How does a small protein grip a helical surface where greasy and charged side chains lie close together? It has to cover valine, alanine and tryptophan while giving the nearby arginine, lysine and glutamate acceptable partners. That was the problem posed to a nanobody by a DUF222 domain-containing protein from Tsukamurella. All structures and outcomes described here are computed predictions, and none was checked in the laboratory.

The target sequence: MEEDGGVGEDRPPDGGVVDLLCSMERQRCRTVFEQYRLAVELLRQRVCERVAAGLPQERWQQGVAAEVGLALRMSQHAAARLLARGVELEKNLPHTRTRLREGDLSPEAIPVIVGGLAHL

The starting nanobody, numbered sequentially rather than by an antibody scheme: EVQLVESGGGLVQPGGSLRLSCAASGYTGGYPFMGWYRQAPGKGREFVAAITSGGSTSYADSVKGRFTISRDNSKNTVYLQMNSLRAEDTAVYYCAAIDTFELSTMYWGQGTQVTVSS

Folding the sequences together gives this model.
Amino acid sequence: MEEDGGVGEDRPPDGGVVDLLCSMERQRCRTVFEQYRLAVELLRQRVCERVAAGLPQERWQQGVAAEVGLALRMSQHAAARLLARGVELEKNLPHTRTRLREGDLSPEAIPVIVGGLAHL
Amino acid sequence: EVQLVESGGGLVQPGGSLRLSCAASGYTGGYPFMGWYRQAPGKGREFVAAITSGGSTSYADSVKGRFTISRDNSKNTVYLQMNSLRAEDTAVYYCAAIDTFELSTMYWGQGTQVTVSS
Repeated sequence: MEEDGGVGEDRPPDGGVVDLLCSMERQRCRTVFEQYRLAVELLRQRVCERVAAGLPQERWQQGVAAEVGLALRMSQHAAARLLARGVELEKNLPHTRTRLREGDLSPEAIPVIVGGLAHL
Repeated sequence: EVQLVESGGGLVQPGGSLRLSCAASGYTGGYPFMGWYRQAPGKGREFVAAITSGGSTSYADSVKGRFTISRDNSKNTVYLQMNSLRAEDTAVYYCAAIDTFELSTMYWGQGTQVTVSS
């Protein structure tokens, strides 16, 4: 007689390499969420500064993608896309944004989900 | 469809005080920038004061020390306390705001008249 036909169960929260992998992935998701949040916060801060300085509208966002790119060690183009996704998450995808923060959605899904909205 | 409604303008003697209010409606995500501009007859619109959602303020040099901007985020309302008013402060005062989701657009109120006269 075969003794173990299969065991599907949750592991204890305080044990195992699998629990540590899950914990590390949740922390990675939270970090990516914070990168989106902080990048967009910087954008808002710079816009407010430039508006108060009397700059014309076309200059309000100038150079912010470069700042984000330097901080995150990515190209200006990649940083501009990250900023756009961050705004979209807050504006149209608050549930998706919450799932990212809580580790219930892979960070790699965000460009796909946001890109899908762009084609609608 | 952000709408801004100013109130509190009027006639006041030199040295007097007024408090302007501006209520924003259509709020769905917040206003990182709320502020006041003014326009005297025959002149361009000029910056007066601004306040961010985090409470950081800025003022035109001509009003520093006399005007105080504040906001109540729960009511989406910005206030301008104007003290030590002078004839040169006479203008239409406009509330302005930027919606958190439309960072390239300034929304404007209809304006409220402030007249400082003996």

In the starting model, the nanobody's Phe33, Phe47 and Thr52 together covered the target's Cys48, Val51 and Ala52. The remaining contacts came from CDR3, the third binding loop, which reached from Trp60 and Gln57 across Arg44 to Glu90 and Lys91. Each mutant was made from the best design so far and compared with it. Below, swapped residues always belong to the nanobody, and the residues they touch to the target.

The first mutant combined two CDR3 swaps, Phe101 to Leu and Ser104 to Tyr. Phe101 had rested against Glu90 and Lys91, while Ser104 had made a backbone hydrogen bond with Gln57. The pair ranked far lower, and no reliable complex emerged. Either the lost ring or the added bulk could have been responsible.

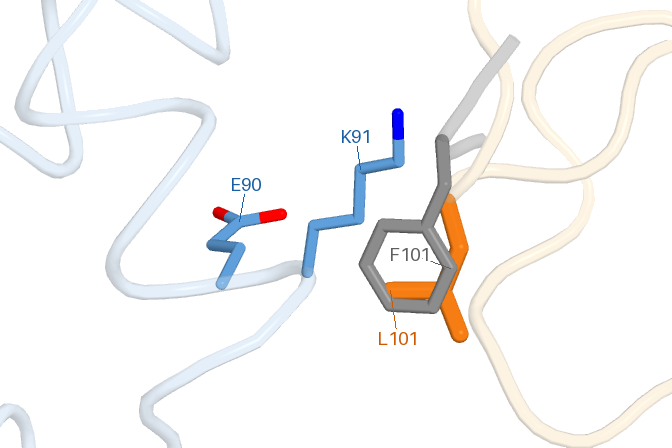
Phe101 to Leu beside the target's Glu90 and Lys91, with the old side chain gray, the new one orange and target residues blue. Dashes in these pictures mark polar contacts in a single prediction; some don't hold up in repeat predictions, and the text doesn't count them.

Next, Glu102, which formed a salt bridge with Lys91, was changed to Thr. This mutant was much inferior by the score and could not be placed on the target with confidence. Threonine is short and neutral, so the loss of the charge pair was a plausible cause.

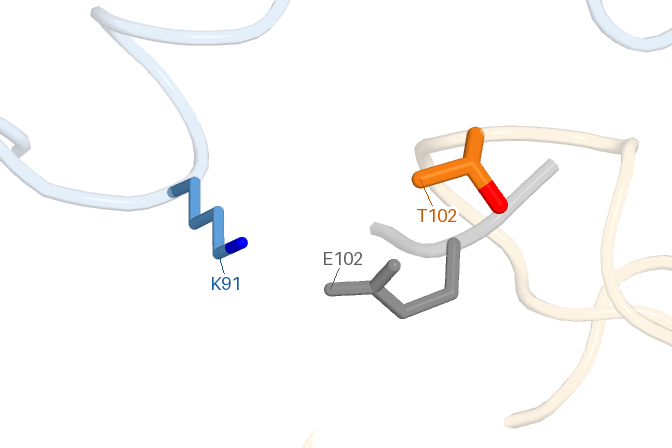
Glu102 to Thr, laid onto the earlier pose, near the target's Lys91.

Phe101 to Gln put a polar amide where the ring had met Glu90 and Lys91. It was computed to be strongly unfavorable, leaving the binding arrangement uncertain. Glutamate and lysine have hydrocarbon stems beneath their charged tips, and a flat ring probably covered these better than an amide could.

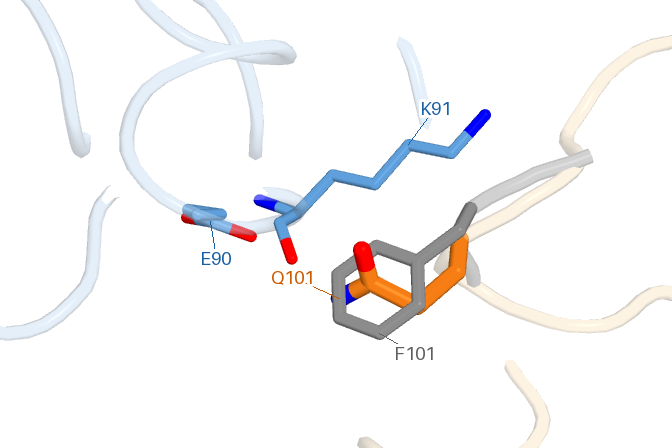
Phe101 to Gln next to the target's Glu90 and Lys91.

Thr100 to Leu came together with Leu103 to Ser. The threonine had hydrogen-bonded to Arg44, and the leucine had nestled against Leu43 and Arg44. The mutant ranked far lower, with no dependable docking. Both swaps altered the surroundings of Arg44, and their effects could not be separated.

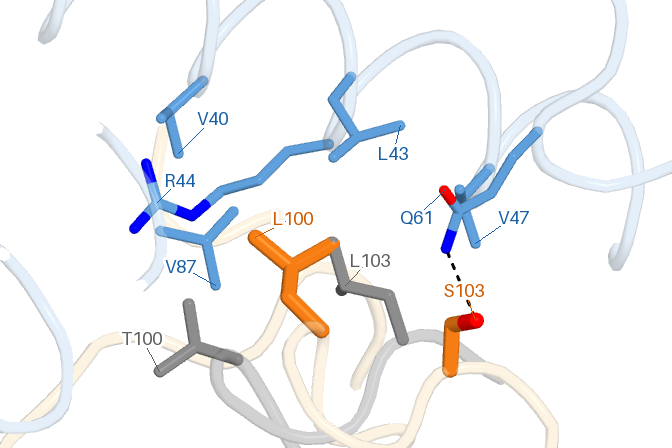
Thr100 to Leu and Leu103 to Ser among the target's Val40, Leu43, Arg44, Val47, Gln61 and Val87.

Another pair, Ile98 to Val and Leu103 to Asp, shortened the side chain lying on Val51 and Trp60 and charged the one beside Leu43 and Arg44. The result was greatly inferior by the score, and its placement was unresolved. Aspartate might have paired with the arginine, but both swaps removed nonpolar surface, which may have mattered more.

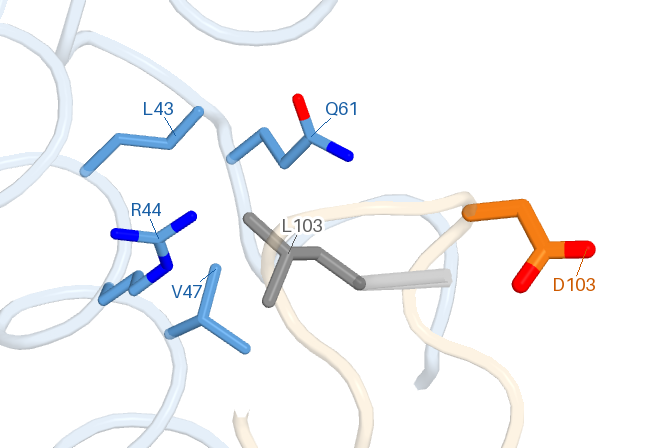
Leu103 to Asp, overlaid on the earlier pose, with the target's Leu43, Arg44, Val47 and Gln61.

Phe101 to Lys replaced the ring on Glu90 and Lys91 with a flexible, positively charged chain. It ranked much lower and gave no trustworthy complex. Any attraction to Glu90 apparently failed to make up for the missing ring.

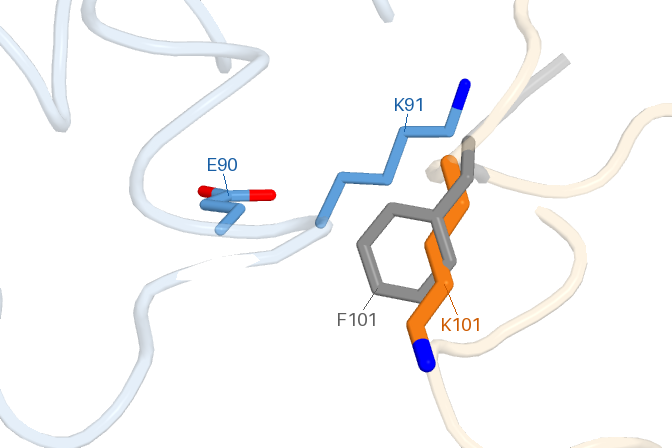
Phe101 to Lys alongside the target's Glu90 and Lys91.

Ser104, the residue with the backbone hydrogen bond to Gln57, then became Met. The swap was computed to be highly unfavorable, and the model did not settle on a binding mode. A backbone bond can in principle survive a side-chain change, so the trouble may have been limited room or an altered loop shape.

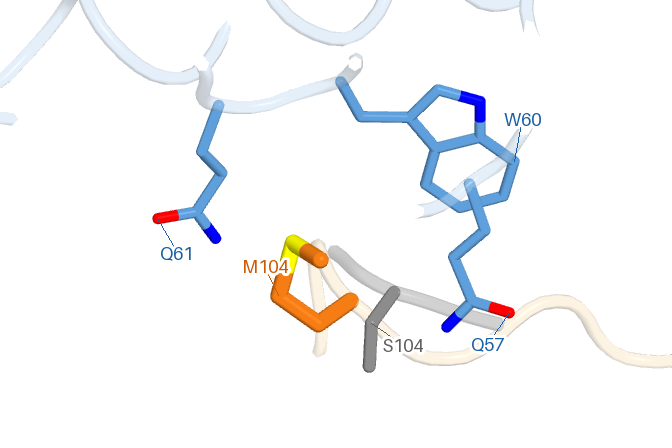
Ser104 to Met near the target's Gln57, Trp60 and Gln61.

Leu103 to Glu and Ser104 to Thr changed neighbors that had touched Leu43 and Arg44, and Gln57, respectively. Together they were far inferior by the score, with no clear position on the target. A charge beside Leu43 or an extra methyl group at 104 could each have disturbed the fit.

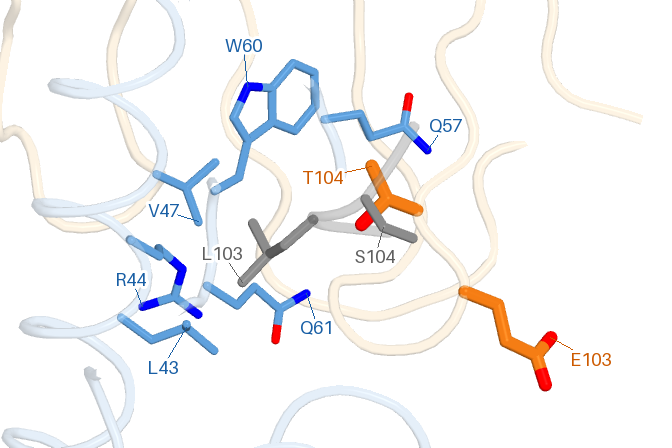
Leu103 to Glu and Ser104 to Thr with the target's Leu43, Arg44, Val47, Gln57, Trp60 and Gln61.

Phe101 to Asp was paired with Thr105 to Leu, exchanging the ring on Glu90 and Lys91 and a threonine that only grazed Trp60. This mutant ranked far lower, and its docking was again unreliable. Losing the ring was a likely explanation, given the single swaps at 101, though the leucine may have contributed.

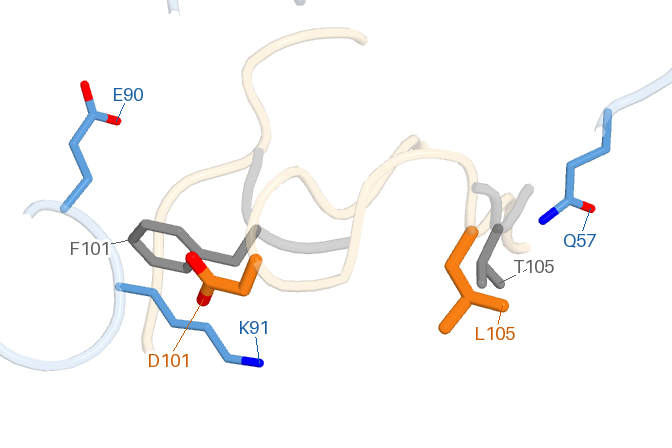
Phe101 to Asp and Thr105 to Leu with the target's Gln57, Glu90 and Lys91.

Ser104 to Ile placed a branched, nonpolar side chain at the backbone contact with Gln57. By the score it was much inferior, and no convincing complex formed. Every replacement tried here was larger than serine and lacked its small, unbranched hydroxyl side chain, suggesting that size or loop geometry was the constraint.

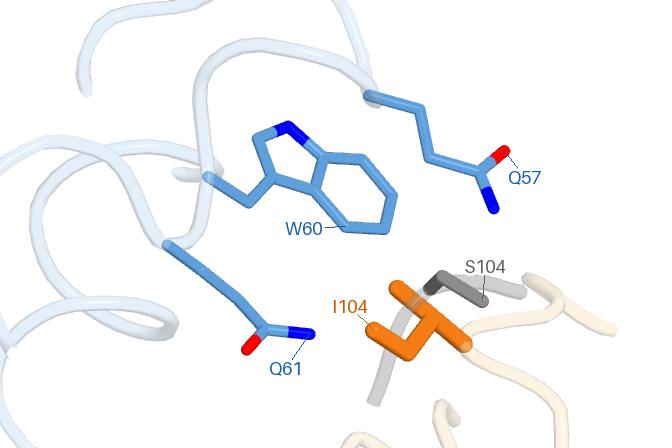
Ser104 to Ile beside the target's Gln57, Trp60 and Gln61.

Thr105 to Asp introduced a charge at the light contact with Trp60. It was computed to be unfavorable, though less severely than the earlier mutants. The aspartate brushed Gln57 and Trp60, perhaps giving up some surrounding water without gaining a positive partner.

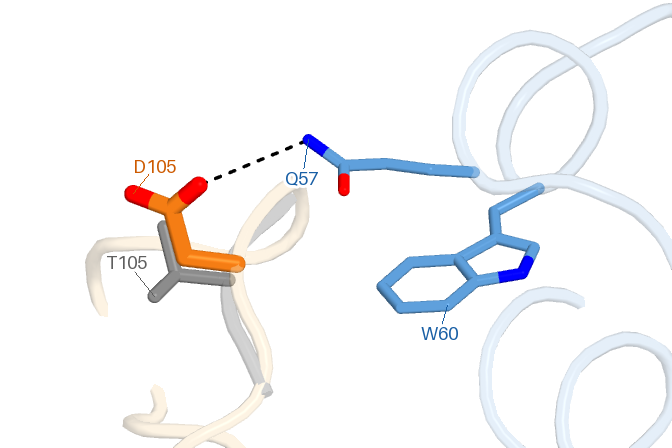
Thr105 to Asp near the target's Gln57 and Trp60.

Glu102 to Pro exchanged the salt-bridge partner of Lys91 for a residue that restricts the backbone. It ranked far lower and left the complex poorly defined. Like threonine, proline lacked the negative charge, and it may also have bent the loop.

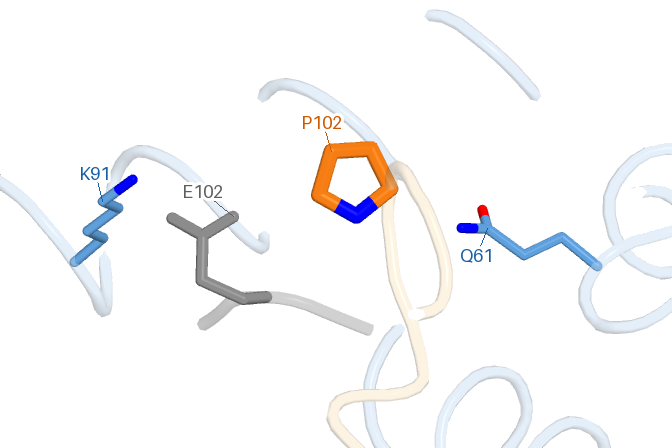
Glu102 to Pro, set onto the earlier pose, with the target's Gln61 and Lys91.

Thr100 to Arg put a long, positive side chain in place of the hydrogen-bond partner of Arg44. This mutant was superior by the score and became the best design so far. Arg100 lay along Arg44, made a backbone hydrogen bond with it and reached Glu90 to form a salt bridge. The new charge pair and packing presumably outweighed the closeness of two positive groups.

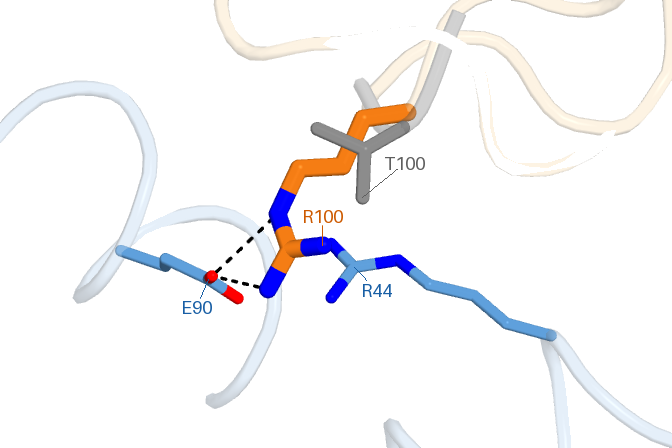
Thr100 to Arg with the target's Arg44 and Glu90.

With Arg100 carried forward, Ile98 to Met changed the branched side chain on Val51 and Trp60 to an unbranched one. The swap was computed to be strongly unfavorable. Met98 touched Val47 and Trp60, the nanobody's Met106 took over at Val51, and its Thr52 lost contact with Cys48. The shuffle suggested that isoleucine's particular shape mattered, beyond simply being nonpolar.

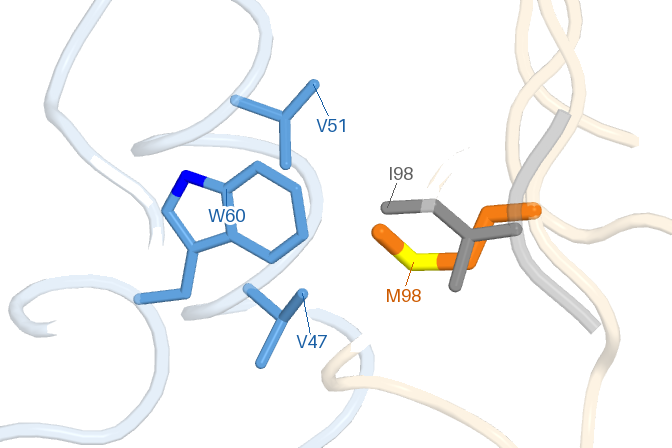
Ile98 to Met among the target's Val47, Val51 and Trp60.

Thr52 to Phe, in CDR2, was combined with Arg100 to Glu. Thr52 had sat against Cys48, while Arg100 had spanned Arg44 and Glu90. The mutant ranked lower. Phe52 covered Cys48 and Ala52, and Glu100 kept the packing and backbone bond with Arg44, but the salt bridge to Glu90 was gone. That loss may have outweighed relief from the like charges, although the phenylalanine's own effect was unknown.

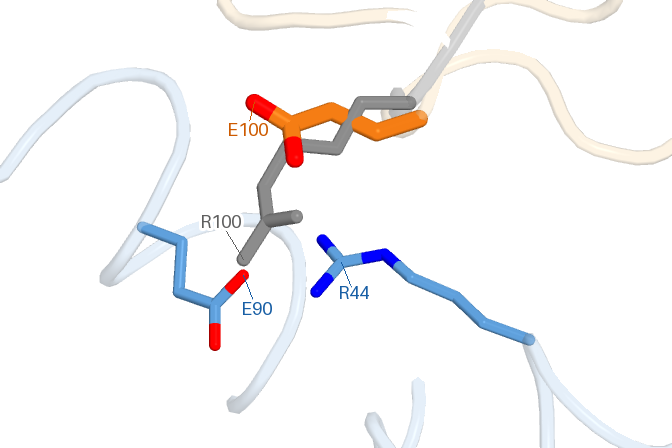
Arg100 to Glu with the target's Arg44 and Glu90.

Arg100 to Tyr and Leu103 to Met replaced the link between Arg44 and Glu90 and the leucine on Leu43 and Arg44. They were far inferior by the score, and the nanobody's position became uncertain. Tyrosine could not supply the salt bridge and methionine changed the packing shape, so either may have been at fault.

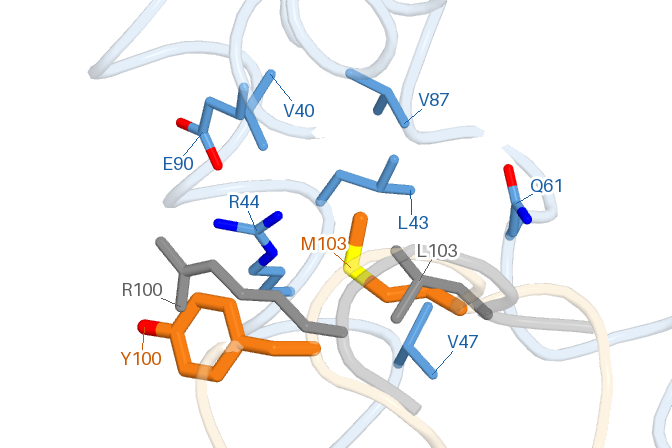
Arg100 to Tyr and Leu103 to Met amid the target's Val40, Leu43, Arg44, Val47, Gln61, Val87 and Glu90.

Ser56 to Thr and Ser58 to Tyr both fell in CDR2, where Ser56 had no lasting target contact and Ser58 just skimmed Ala52. This mutant ranked higher, and both swaps were kept. Tyr58 now rested on Ala52, Thr56 still made no consistent contact, and Arg100 gained packing against Glu90. A ring covering the small alanine was the more obvious explanation, but neither swap was tried alone.

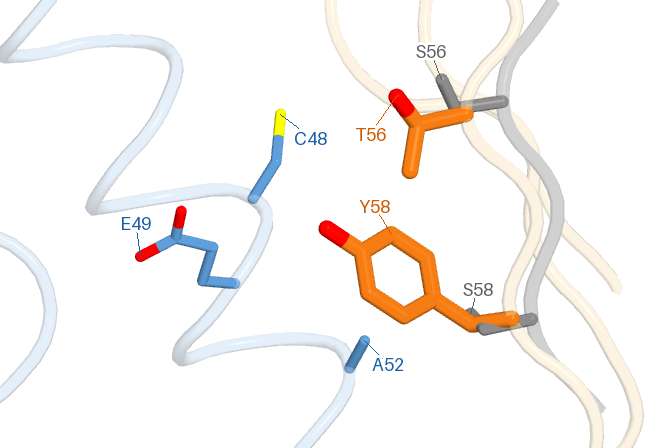
Ser56 to Thr and Ser58 to Tyr near the target's Cys48, Glu49 and Ala52.

That design, carrying Arg100, Thr56 and Tyr58, was the best overall. It ranked far higher than the start and had a confidently predicted interface.

Its sequence: EVQLVESGGGLVQPGGSLRLSCAASGYTGGYPFMGWYRQAPGKGREFVAAITSGGTTYYADSVKGRFTISRDNSKNTVYLQMNSLRAEDTAVYYCAAIDRFELSTMYWGQGTQVTVSS

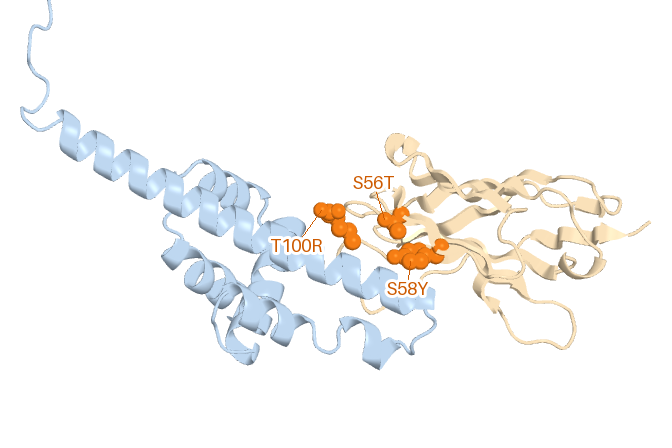
The final complex, with the target pale blue, the nanobody pale orange and side chains that differ from the start as orange spheres.

For this target, the predictions favor broad coverage of Cys48, Val51 and Ala52, supplied by the nanobody's Phe33, Phe47, Thr52 and Tyr58. They favor branched nonpolar side chains in CDR3, with Ile98 on Val51 and Trp60 and Leu103 on Leu43, Arg44 and Val47, although position 103 was only changed in pairs. The nanobody's Pro32 and Met106 add packing on Arg44 and Trp60, respectively. At the charged edge, the models prefer a long, positive residue at 100 that reaches Glu90, an aromatic ring at 101 over Glu90 and Lys91, and a small serine at 104 for the backbone bond to Gln57. Glu102 also appears worth keeping, though its salt bridge was not among the final design's contacts.

The predictions argue against removing the ring at 101, enlarging 104, reshaping 98, making 103 polar or putting an acid at 105. Most changes to CDR3 were costly, and the designs that ranked higher kept its nonpolar contacts while reaching additional target surface nearby.